Biochemist: What surface of the Terrabacteria toxin HicA does this antibody Fv cover?

Target: MDNTLAKIRRNPRNVRFDDLRQVCDRYFGHPRQRGSHLFYRTPWQGEPLVNIQRIKGMAKPYQVRQVLKAIDKLVEELR

Starting design: VH: QVQLVQSGAEVKKPGSSVKVSCKASGGTFSLYNIHWVRQAPGQGLEWIGRIAPLSGVTNYNQKFKGRATITADKSTSTAYMELSSLRSEDTAVYYCARGEEVNSDFIAYWGQGTLVTVSS VL: QIQLTQSPSSLSASVGDRVTITCSASSSVDYMYWYQQKPGKAPKAWIYYTDKLASGVPSRFSGSGSGTDYTLTISSLQPEDFATYYCQQDENYRVTFGGGTKVEIK

Predicted complex (target, then binder):
């Protein structure tokens, strides 16, 4: 069980950037930094994207929702 | 355990085409990039291109663009590489290879290789 | 496309020697990967994401570098380490390999 992911799912509008990054690293590997953004490659084209940025130590709610959708999509393909 | 099994050796004439197959097992085919890499006798590794099977997106070494076509069939977990307008310098062992992680271009698993000989 | 230049192209070394292989990229890359290949066999994944050893790779191997300059180091060469080593980059969804470095017994 990924406790950090469970915490993010319970409160996706109040997520620390470092927690979101930890989850992204786990599911999508190594990021590439471009300016203020960390981009993670996905096995599909287009959305959901895995693109995150730090805003005063926090993650943007839209980016959290996109990451959660991406993880759901990935897990379904792995089953 | 990941396995990549390639089609057998081929002897081709200049100007013809070859299509090498690569059947993958041991994982979710659609999520892992499949690469094609060749090695001429006594020479180094040369990347031909790759496909992301879920999206069908391909990327090619510019040297081979226009001659190489990489495809994937998710229903059979098989990738293909077709090289057209063959020349003697295309004689090489052709490898398919798979990424280690989902969406990774770090190539961890290699097929056994397919020798393609181009001679008149 | 990003060109990778490996140095040296070949070297002769004795068991126990420290060996350093360099890989220079024509433009900055985020990561470097390394492969070991023995004659007649497919390459094996050796080092990934610059400094992480692939499964089963002995701790005498290490990788380092950033930007355009990367190295593979063998701290104490062993008989089983005689092989050709290739670097690889994957910037912009396009892979290139270095020309290889053949490590031979002196």
């Amino acid at each position: 069980m990924d406790n950090t992911l469970a915490k993010i799912r319970r409160n996706p509008r109040n997520v620390r950037f470092d927690d979101l990054r930890q989850v992204c690293d786990r599911y999508f590997g190594h990021p590439r930094q471009r300016g203020s953004h960390l981009f993670y490659r996905t096995p599909w084209q287009g959305e959901p994207l895995v693109n995150i940025q730090r805003i005063k130590g926090m993650a943007k709610p839209y980016q959290v929702r996109q990451v959660l959708k991406a993880i759901d999509k990935l897990v379904e393909e792995l089953r | 355990q990941v396995q990549l099994v390639q089609s057998g050796a081929e002897v081709k004439k200049p100007g013809s085409s070859v299509k090498v197959s690569c059947k993958a097992s041991g994982g979710t085919f659609s999520l892992y990039n499949i690469h094609w890499v060749r090695q001429a006798p006594g020479q180094g590794l040369e990347w031909i291109g790759r496909i992301a099977p879920l999206s069908g997106v391909t990327n090619y070494n510019q040297k081979f663009k226009g001659r190489a076509t990489i495809t994937a069939d998710k229903s059979t977990s098989t990738a293909y590489m077709e090289l057209s307008s063959l020349r003697s310098e295309d004689t090489a062992v052709y490898y398919c290879a798979r990424g280690e992680e989902v969406n990774s271009d770090f190539i961890a698993y290699w097929g056994q290789g397919t020798l393609v000989t181009v001679s008149s | 496309q990003i060109q990778l230049t490996q140095s040296p192209s070949s070297l002769s070394a004795s068991v126990g020697d420290r060996v350093t292989i360099t890989c220079s990229a024509s433009s900055s890359v985020d990561y470097m990967y390394w492969y070991q290949q023995k004659p007649g066999k497919a390459p094996k994944a050796w080092i990934y994401y610059t400094d992480k050893l692939a499964s089963g790779v002995p701790s005498r191997f290490s990788g380092s570098g950033s930007g355009t300059d990367y190295t593979l180091t063998i701290s104490s060469l062993q008989p089983e380490d005689f092989a050709t080593y290739y670097c690889q980059q994957d910037e912009n969804y396009r892979v290139t390999f270095g020309g290889g470095t053949k490590v031979e017994i002196k």

Structural biologist: It spans a basic patch of R32, R34 and R41, nearby H30, and a largely nonpolar area around P43, W44, L74 and L78. Binder residues carry VH or VL, target residues have no prefix, and numbering is sequential along each chain. All structures are computed, and the binding effects estimated from them have not been tested experimentally.

Biochemist: The first step makes VH A52→V, S55→T and N103→W. What happens?

Structural biologist: The alanine grazes P43, the serine contacts W44, and the asparagine lies along R41 to P43, hydrogen-bonding to R41's backbone. The predicted effect is positive, making this the best design so far. Valine and threonine rest against P43, with threonine bonding to its backbone. Tryptophan bonds to Y27's backbone and meets F28, R41, P43 and L74. Enclosing P43 may help, though no substitution is isolated.

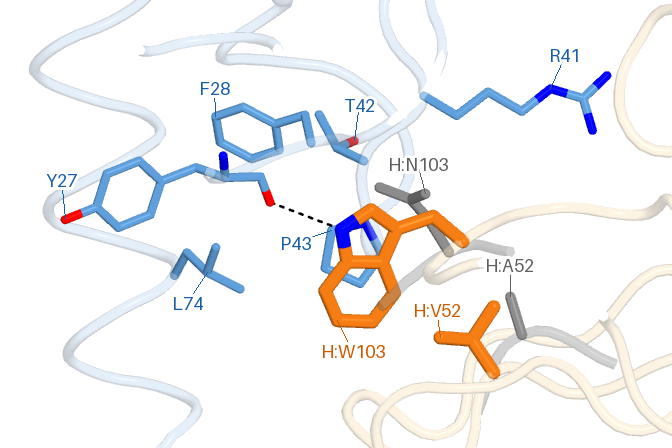
VH N103→W and A52→V near Y27, F28 and P43, with old side chains gray, new ones orange and target residues blue. Each close-up shows one of several predicted models, with close polar atoms joined by dashes; the discussion ignores those that don't recur across predictions.

Biochemist: Building on that, what about VH V102→P and W103→P with VL Y49→R?

Structural biologist: The valine skims G29, the tryptophan sits by F28 and P43, and the tyrosine contacts H30. The predicted effect is strongly negative. Arginine still meets H30, but both prolines make only faint contact. Losing the tryptophan's packing and hydrogen bond probably matters.

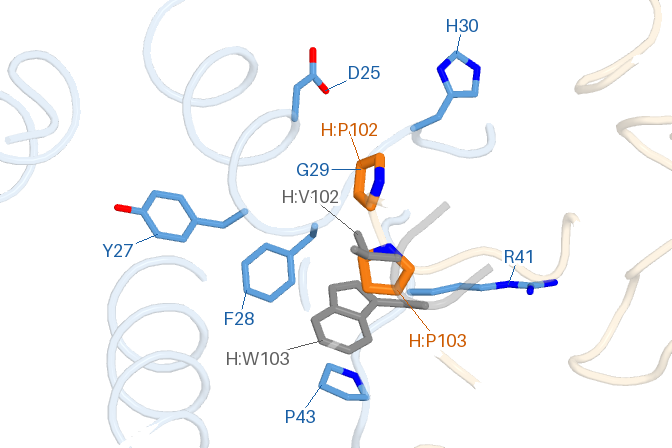
VH W103→P and V102→P near F28, G29 and P43.

Biochemist: And VH T55→R with VL Y49→L and N92→Y?

Structural biologist: These originally bond to P43's backbone, contact H30 and brush R41, respectively. The prediction is negative. Arginine pairs with E77 but approaches positive K73 and loses the backbone bond, while VL D30 and VL E91 lose salt bridges to R32. The losses apparently outweigh the gain.

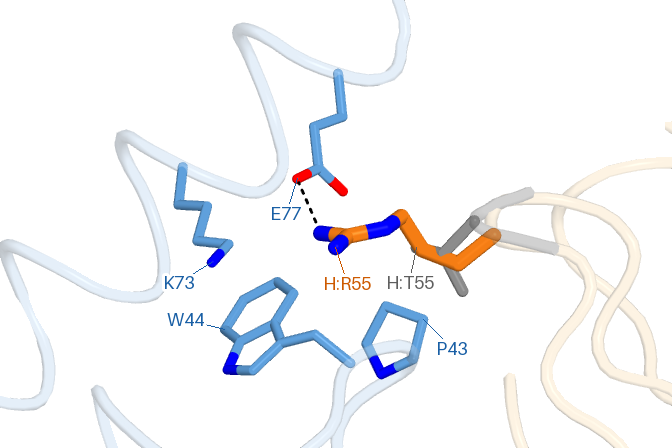
VH T55→R beside P43, K73 and E77.

Biochemist: What of VH T55→N and E101→P with VL Y49→F?

Structural biologist: The threonine bonds to P43, the glutamate grazes H30, and the tyrosine rests against H30. The predicted effect is neutral, so nothing is adopted. Asparagine preserves the backbone bond and phenylalanine the H30 contact, plausibly doing the same jobs.

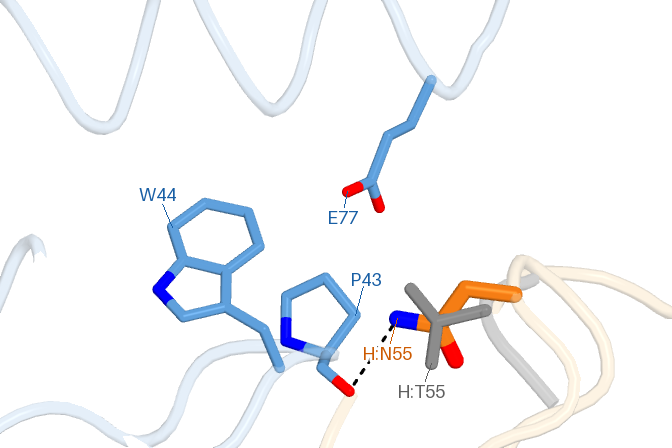
VH T55→N near P43, W44 and E77.

Biochemist: Suppose we take VH D105→T with VL D90→V and Y93→Q?

Structural biologist: Both aspartates form salt bridges with R41, VL D90 also pairs with R32, and the tyrosine lies against R41. This has a large negative predicted effect. No reliable binding geometry emerges, perhaps because R41 loses its acidic partners.

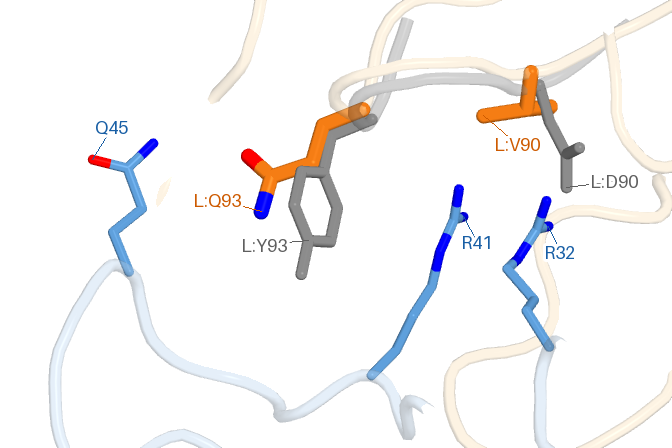
VL D90→V and Y93→Q near R32 and R41, overlaid on the earlier design's pose.

Biochemist: How about VH E101→Y and W103→V with VL Y49→Q?

Structural biologist: The glutamate and tyrosine border H30, while the tryptophan bonds to Y27. The prediction is strongly negative, and the antibody's placement becomes uncertain. Valine lacks tryptophan's reach and side-chain donor, which may contribute.

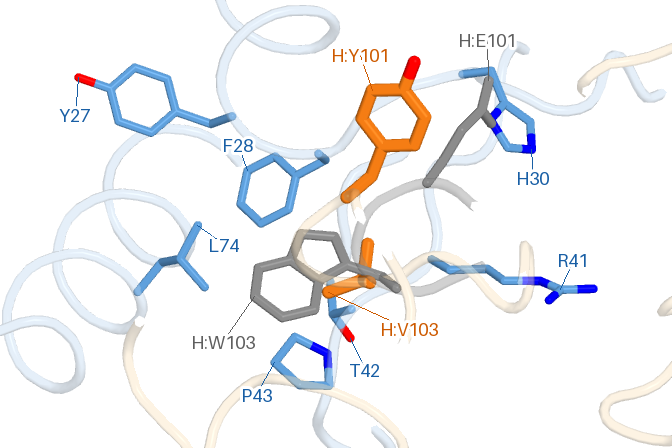
VH W103→V and E101→Y near Y27, H30 and P43.

Biochemist: What do VL Y33→Q, D90→Q and N92→W do?

Structural biologist: The tyrosine skims R32, the asparagine skims R41, and the aspartate pairs with both arginines. The predicted effect is sharply negative. VL Q33 has no stable contact, and VL Q90 and VL W92 only brush the basic patch. Neutral glutamine cannot replace the salt bridges, a likely cause.

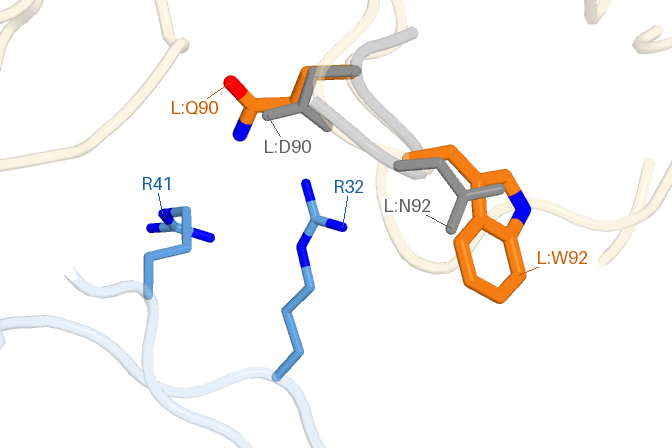
VL D90→Q and N92→W beside R32 and R41.

Biochemist: And VH D105→L with VL D30→W and Y49→F?

Structural biologist: VH D105 pairs with R41, VL D30 pairs with R32 and R34, and the tyrosine meets H30. The predicted effect is strongly negative. The modelled complex is too uncertain to assign contacts, but removing acids facing arginines plausibly hurts.

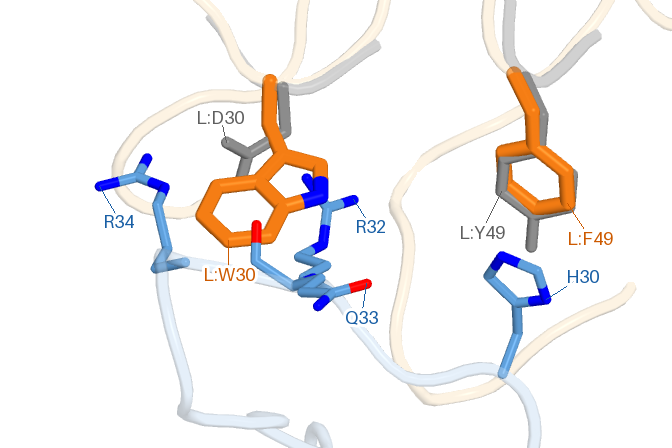
VL D30→W and Y49→F near H30, R32 and R34, overlaid on the earlier pose.

Biochemist: What if VH D105→L comes with VL D30→P and Y93→T?

Structural biologist: That replaces the same acids and the tyrosine against R41. Again the prediction is strongly negative, without a dependable structure. The shared loss of VH D105 is a suspect.

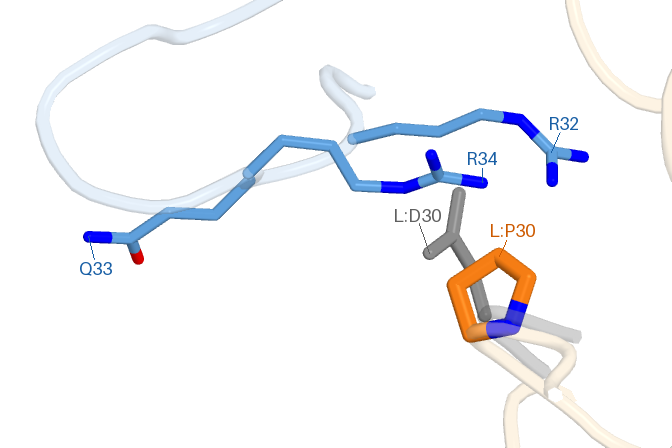
VL D30→P near R32 and R34, superimposed on the earlier pose.

Biochemist: Then VH D105→N with VL Y31→F and Y93→F?

Structural biologist: VH D105 and VL Y93 meet R41, while VL Y31 contacts R32 and hydrogen-bonds to H30 and P31's backbone. A large negative effect is predicted, with no trustworthy placement. Shapes hardly change, suggesting that the charge or the hydroxyls matter.

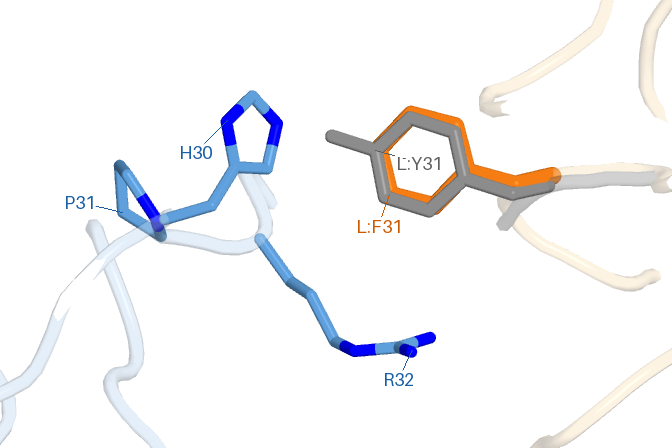
VL Y31→F near H30, P31 and R32, placed on the earlier pose.

Biochemist: How do VL D30→E, Y49→Q and Y93→P fare?

Structural biologist: The aspartate pairs with R32 and R34, and the tyrosines contact H30 and R41, respectively. The predicted effect is negative. Glutamate keeps only the R34 salt bridge, glutamine bonds to H30, and proline leaves R41. Looser engagement of the arginines may be responsible.

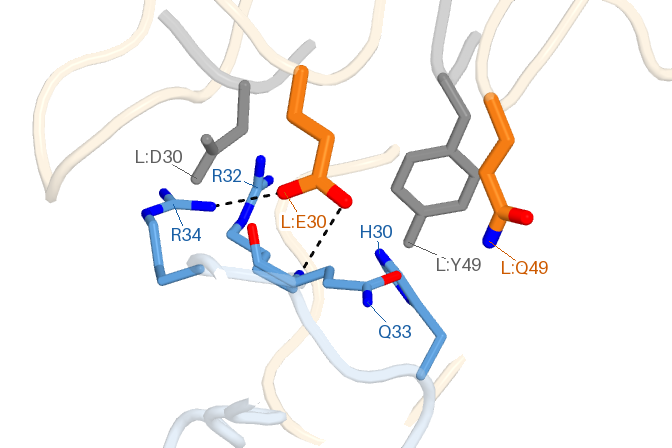
VL D30→E and Y49→Q near H30, R32 and R34.

Biochemist: What about VH V57→A, T58→N and N59→H?

Structural biologist: The valine rests against Q45, which the others graze. The prediction is strongly negative. Alanine loses that packing, its neighbours remain marginal, and VH R50 approaches like-charged R41. VL D30 also loses its R32 salt bridge. These shifts only partly explain so large an effect.

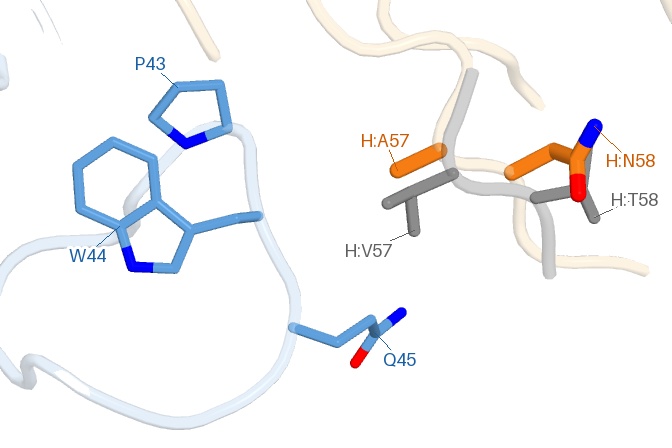
VH V57→A and T58→N beside P43, W44 and Q45.

Biochemist: And VH E100→G with VL D30→S and Y31→L?

Structural biologist: The glutamate has no stable contact, the aspartate pairs with R32 and R34, and the tyrosine bonds to H30 and P31. The predicted effect is positive, giving a new best design so far. Serine lies against R32, and leucine against H30 and R32. Those salt bridges and hydrogen bonds disappear, so the contacts don't explain the gain.

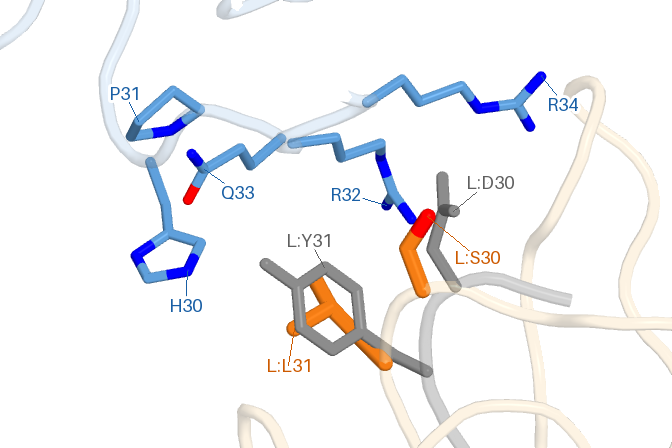
VL Y31→L and D30→S near H30, R32 and R34.

Biochemist: From there, what about VL L31→W, Y49→F and Y93→F?

Structural biologist: The leucine meets H30 and R32, and the tyrosines meet H30 and R41. Here the prediction is negative. Those contacts persist, and tryptophan adds a bond to P31's backbone, leaving the reason unclear.

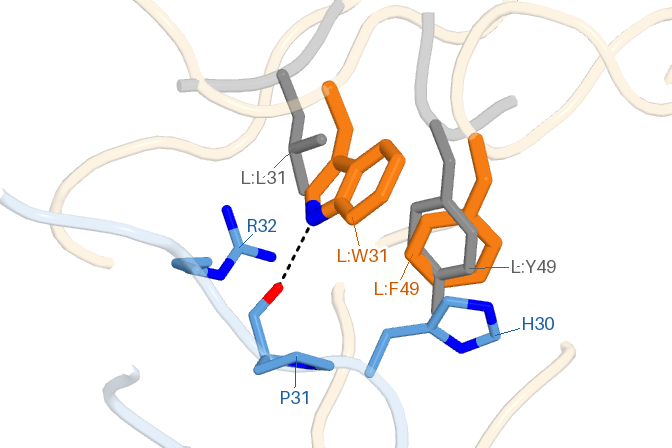
VL L31→W and Y49→F beside H30, P31 and R32.

Biochemist: What follows from VH W103→N and F106→Y with VL S30→D?

Structural biologist: The tryptophan bonds to Y27 amid nonpolar contacts, the phenylalanine has no regular target partner, and the serine touches R32. The predicted effect is about neutral, so the best design so far stands. Asparagine bonds to the backbones of F28 and R41, tyrosine stays uninvolved, and aspartate only brushes R32 and Q33. Backbone bonding may matter more than bulk at VH 103.

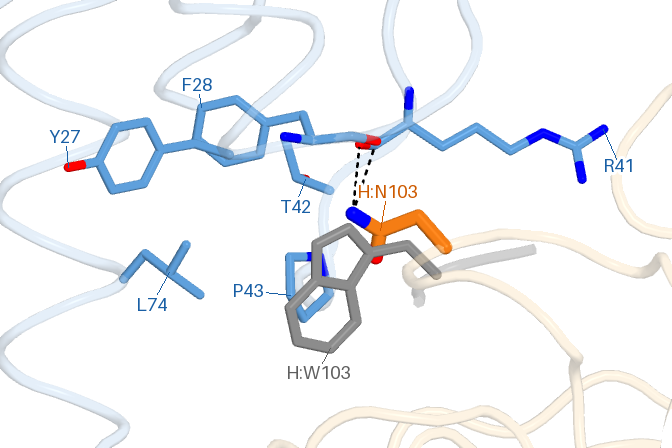
VH W103→N among Y27, F28, R41 and T42.

Biochemist: And VH W103→I with VL Y33→Q and N92→D?

Structural biologist: The tryptophan bonds to Y27, the tyrosine skims R32, and the asparagine skims R34 and R41. The predicted effect is strongly negative. Aspartate gains a salt bridge to R34, while glutamine loses touch. Isoleucine lies along R41 to P43, but its side chain cannot hydrogen-bond, a possible weakness shared with valine and proline here.

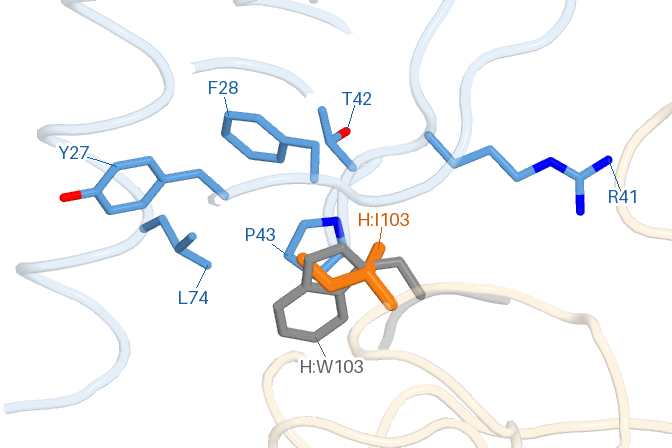
VH W103→I near Y27, R41 and P43.

Biochemist: How about VL S30→Y, Y33→D and Y49→L?

Structural biologist: The serine contacts R32, VL Y33 grazes it, and VL Y49 meets H30. The prediction comes out negative. The new tyrosine bonds to R34 and leucine retains H30, but aspartate finds no steady partner and VL E91 loses its R34 salt bridge. Those losses may dominate.

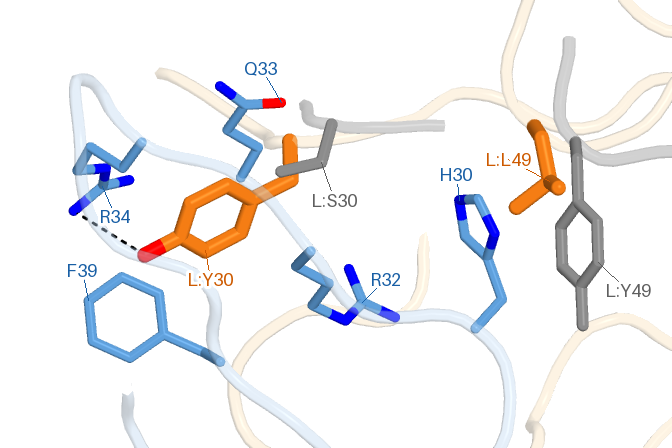
VL S30→Y and Y49→L near H30, R32 and R34.

Biochemist: What about VH I107→M with VL N92→D and Y93→R?

Structural biologist: The isoleucine makes no lasting contact, the asparagine brushes R34 and R41, and the tyrosine lies against R41. The predicted effect is positive, and all three are kept. Methionine stays uninvolved, aspartate pairs with R34, and arginine bonds to the backbones of T42 and W44. These bonds may outweigh its repulsion from adjacent R41. VL N92→D also appears in a strongly negative step, so it guarantees nothing alone.

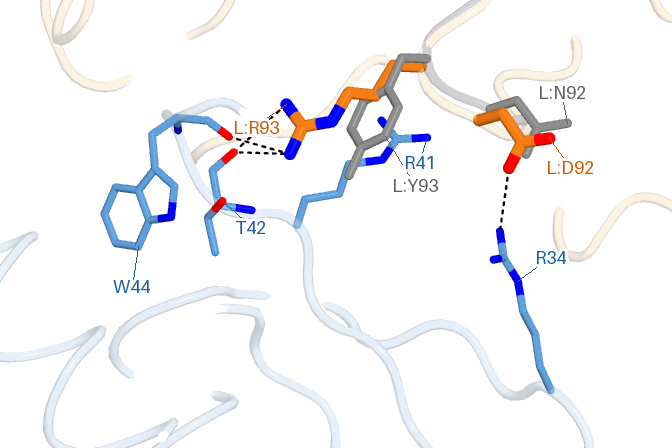
VL Y93→R and N92→D near R34, R41, T42 and W44.

Biochemist: Which design is best overall?

Structural biologist: That one, with a large positive predicted effect relative to the start. It carries VH A52→V, S55→T, E100→G, N103→W and I107→M, plus VL D30→S, Y31→L, N92→D and Y93→R, and its interface is modelled with confidence.

Final design: VH: QVQLVQSGAEVKKPGSSVKVSCKASGGTFSLYNIHWVRQAPGQGLEWIGRIVPLTGVTNYNQKFKGRATITADKSTSTAYMELSSLRSEDTAVYYCARGGEVWSDFMAYWGQGTLVTVSS VL: QIQLTQSPSSLSASVGDRVTITCSASSSVSLMYWYQQKPGKAPKAWIYYTDKLASGVPSRFSGSGSGTDYTLTISSLQPEDFATYYCQQDEDRRVTFGGGTKVEIK

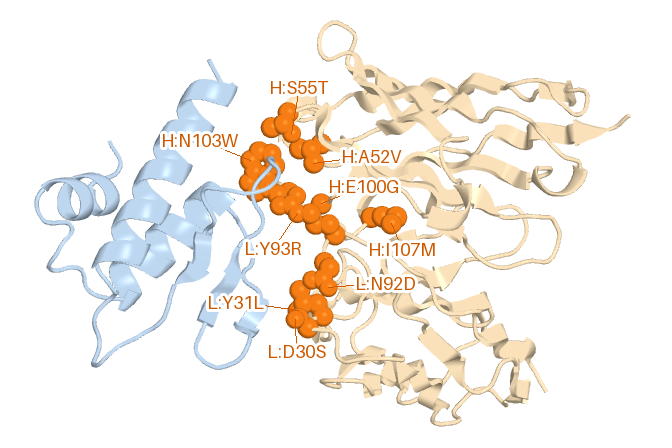
The final complex, with the target pale blue, the binder pale orange and substituted side chains as orange spheres.

Biochemist: So what does HicA want from a binder?

Structural biologist: The predictions favor well-placed acids: VH D105 against R41, VL D90 against R32 and R41, and VL E91 and VL D92 against R34. Around P43 to Q45 they favor nonpolar VH V52, VH L54 and VH V57. They also favor side chains that hydrogen-bond to the target's backbone: threonine or asparagine at VH 55, tryptophan or asparagine at VH 103, and arginine at VL 93. Serine at VL 30 and leucine at VL 31 suffice beside R32, with an aromatic ring at VL 49 against H30.

Because substitutions come in groups, individual roles remain inferences. Still, the predictions argue against neutralizing VH D105 or VL D90, replacing VL Y33 with glutamine or aspartate, changing VH 57 to 59 together, or putting proline, valine or isoleucine at VH 103.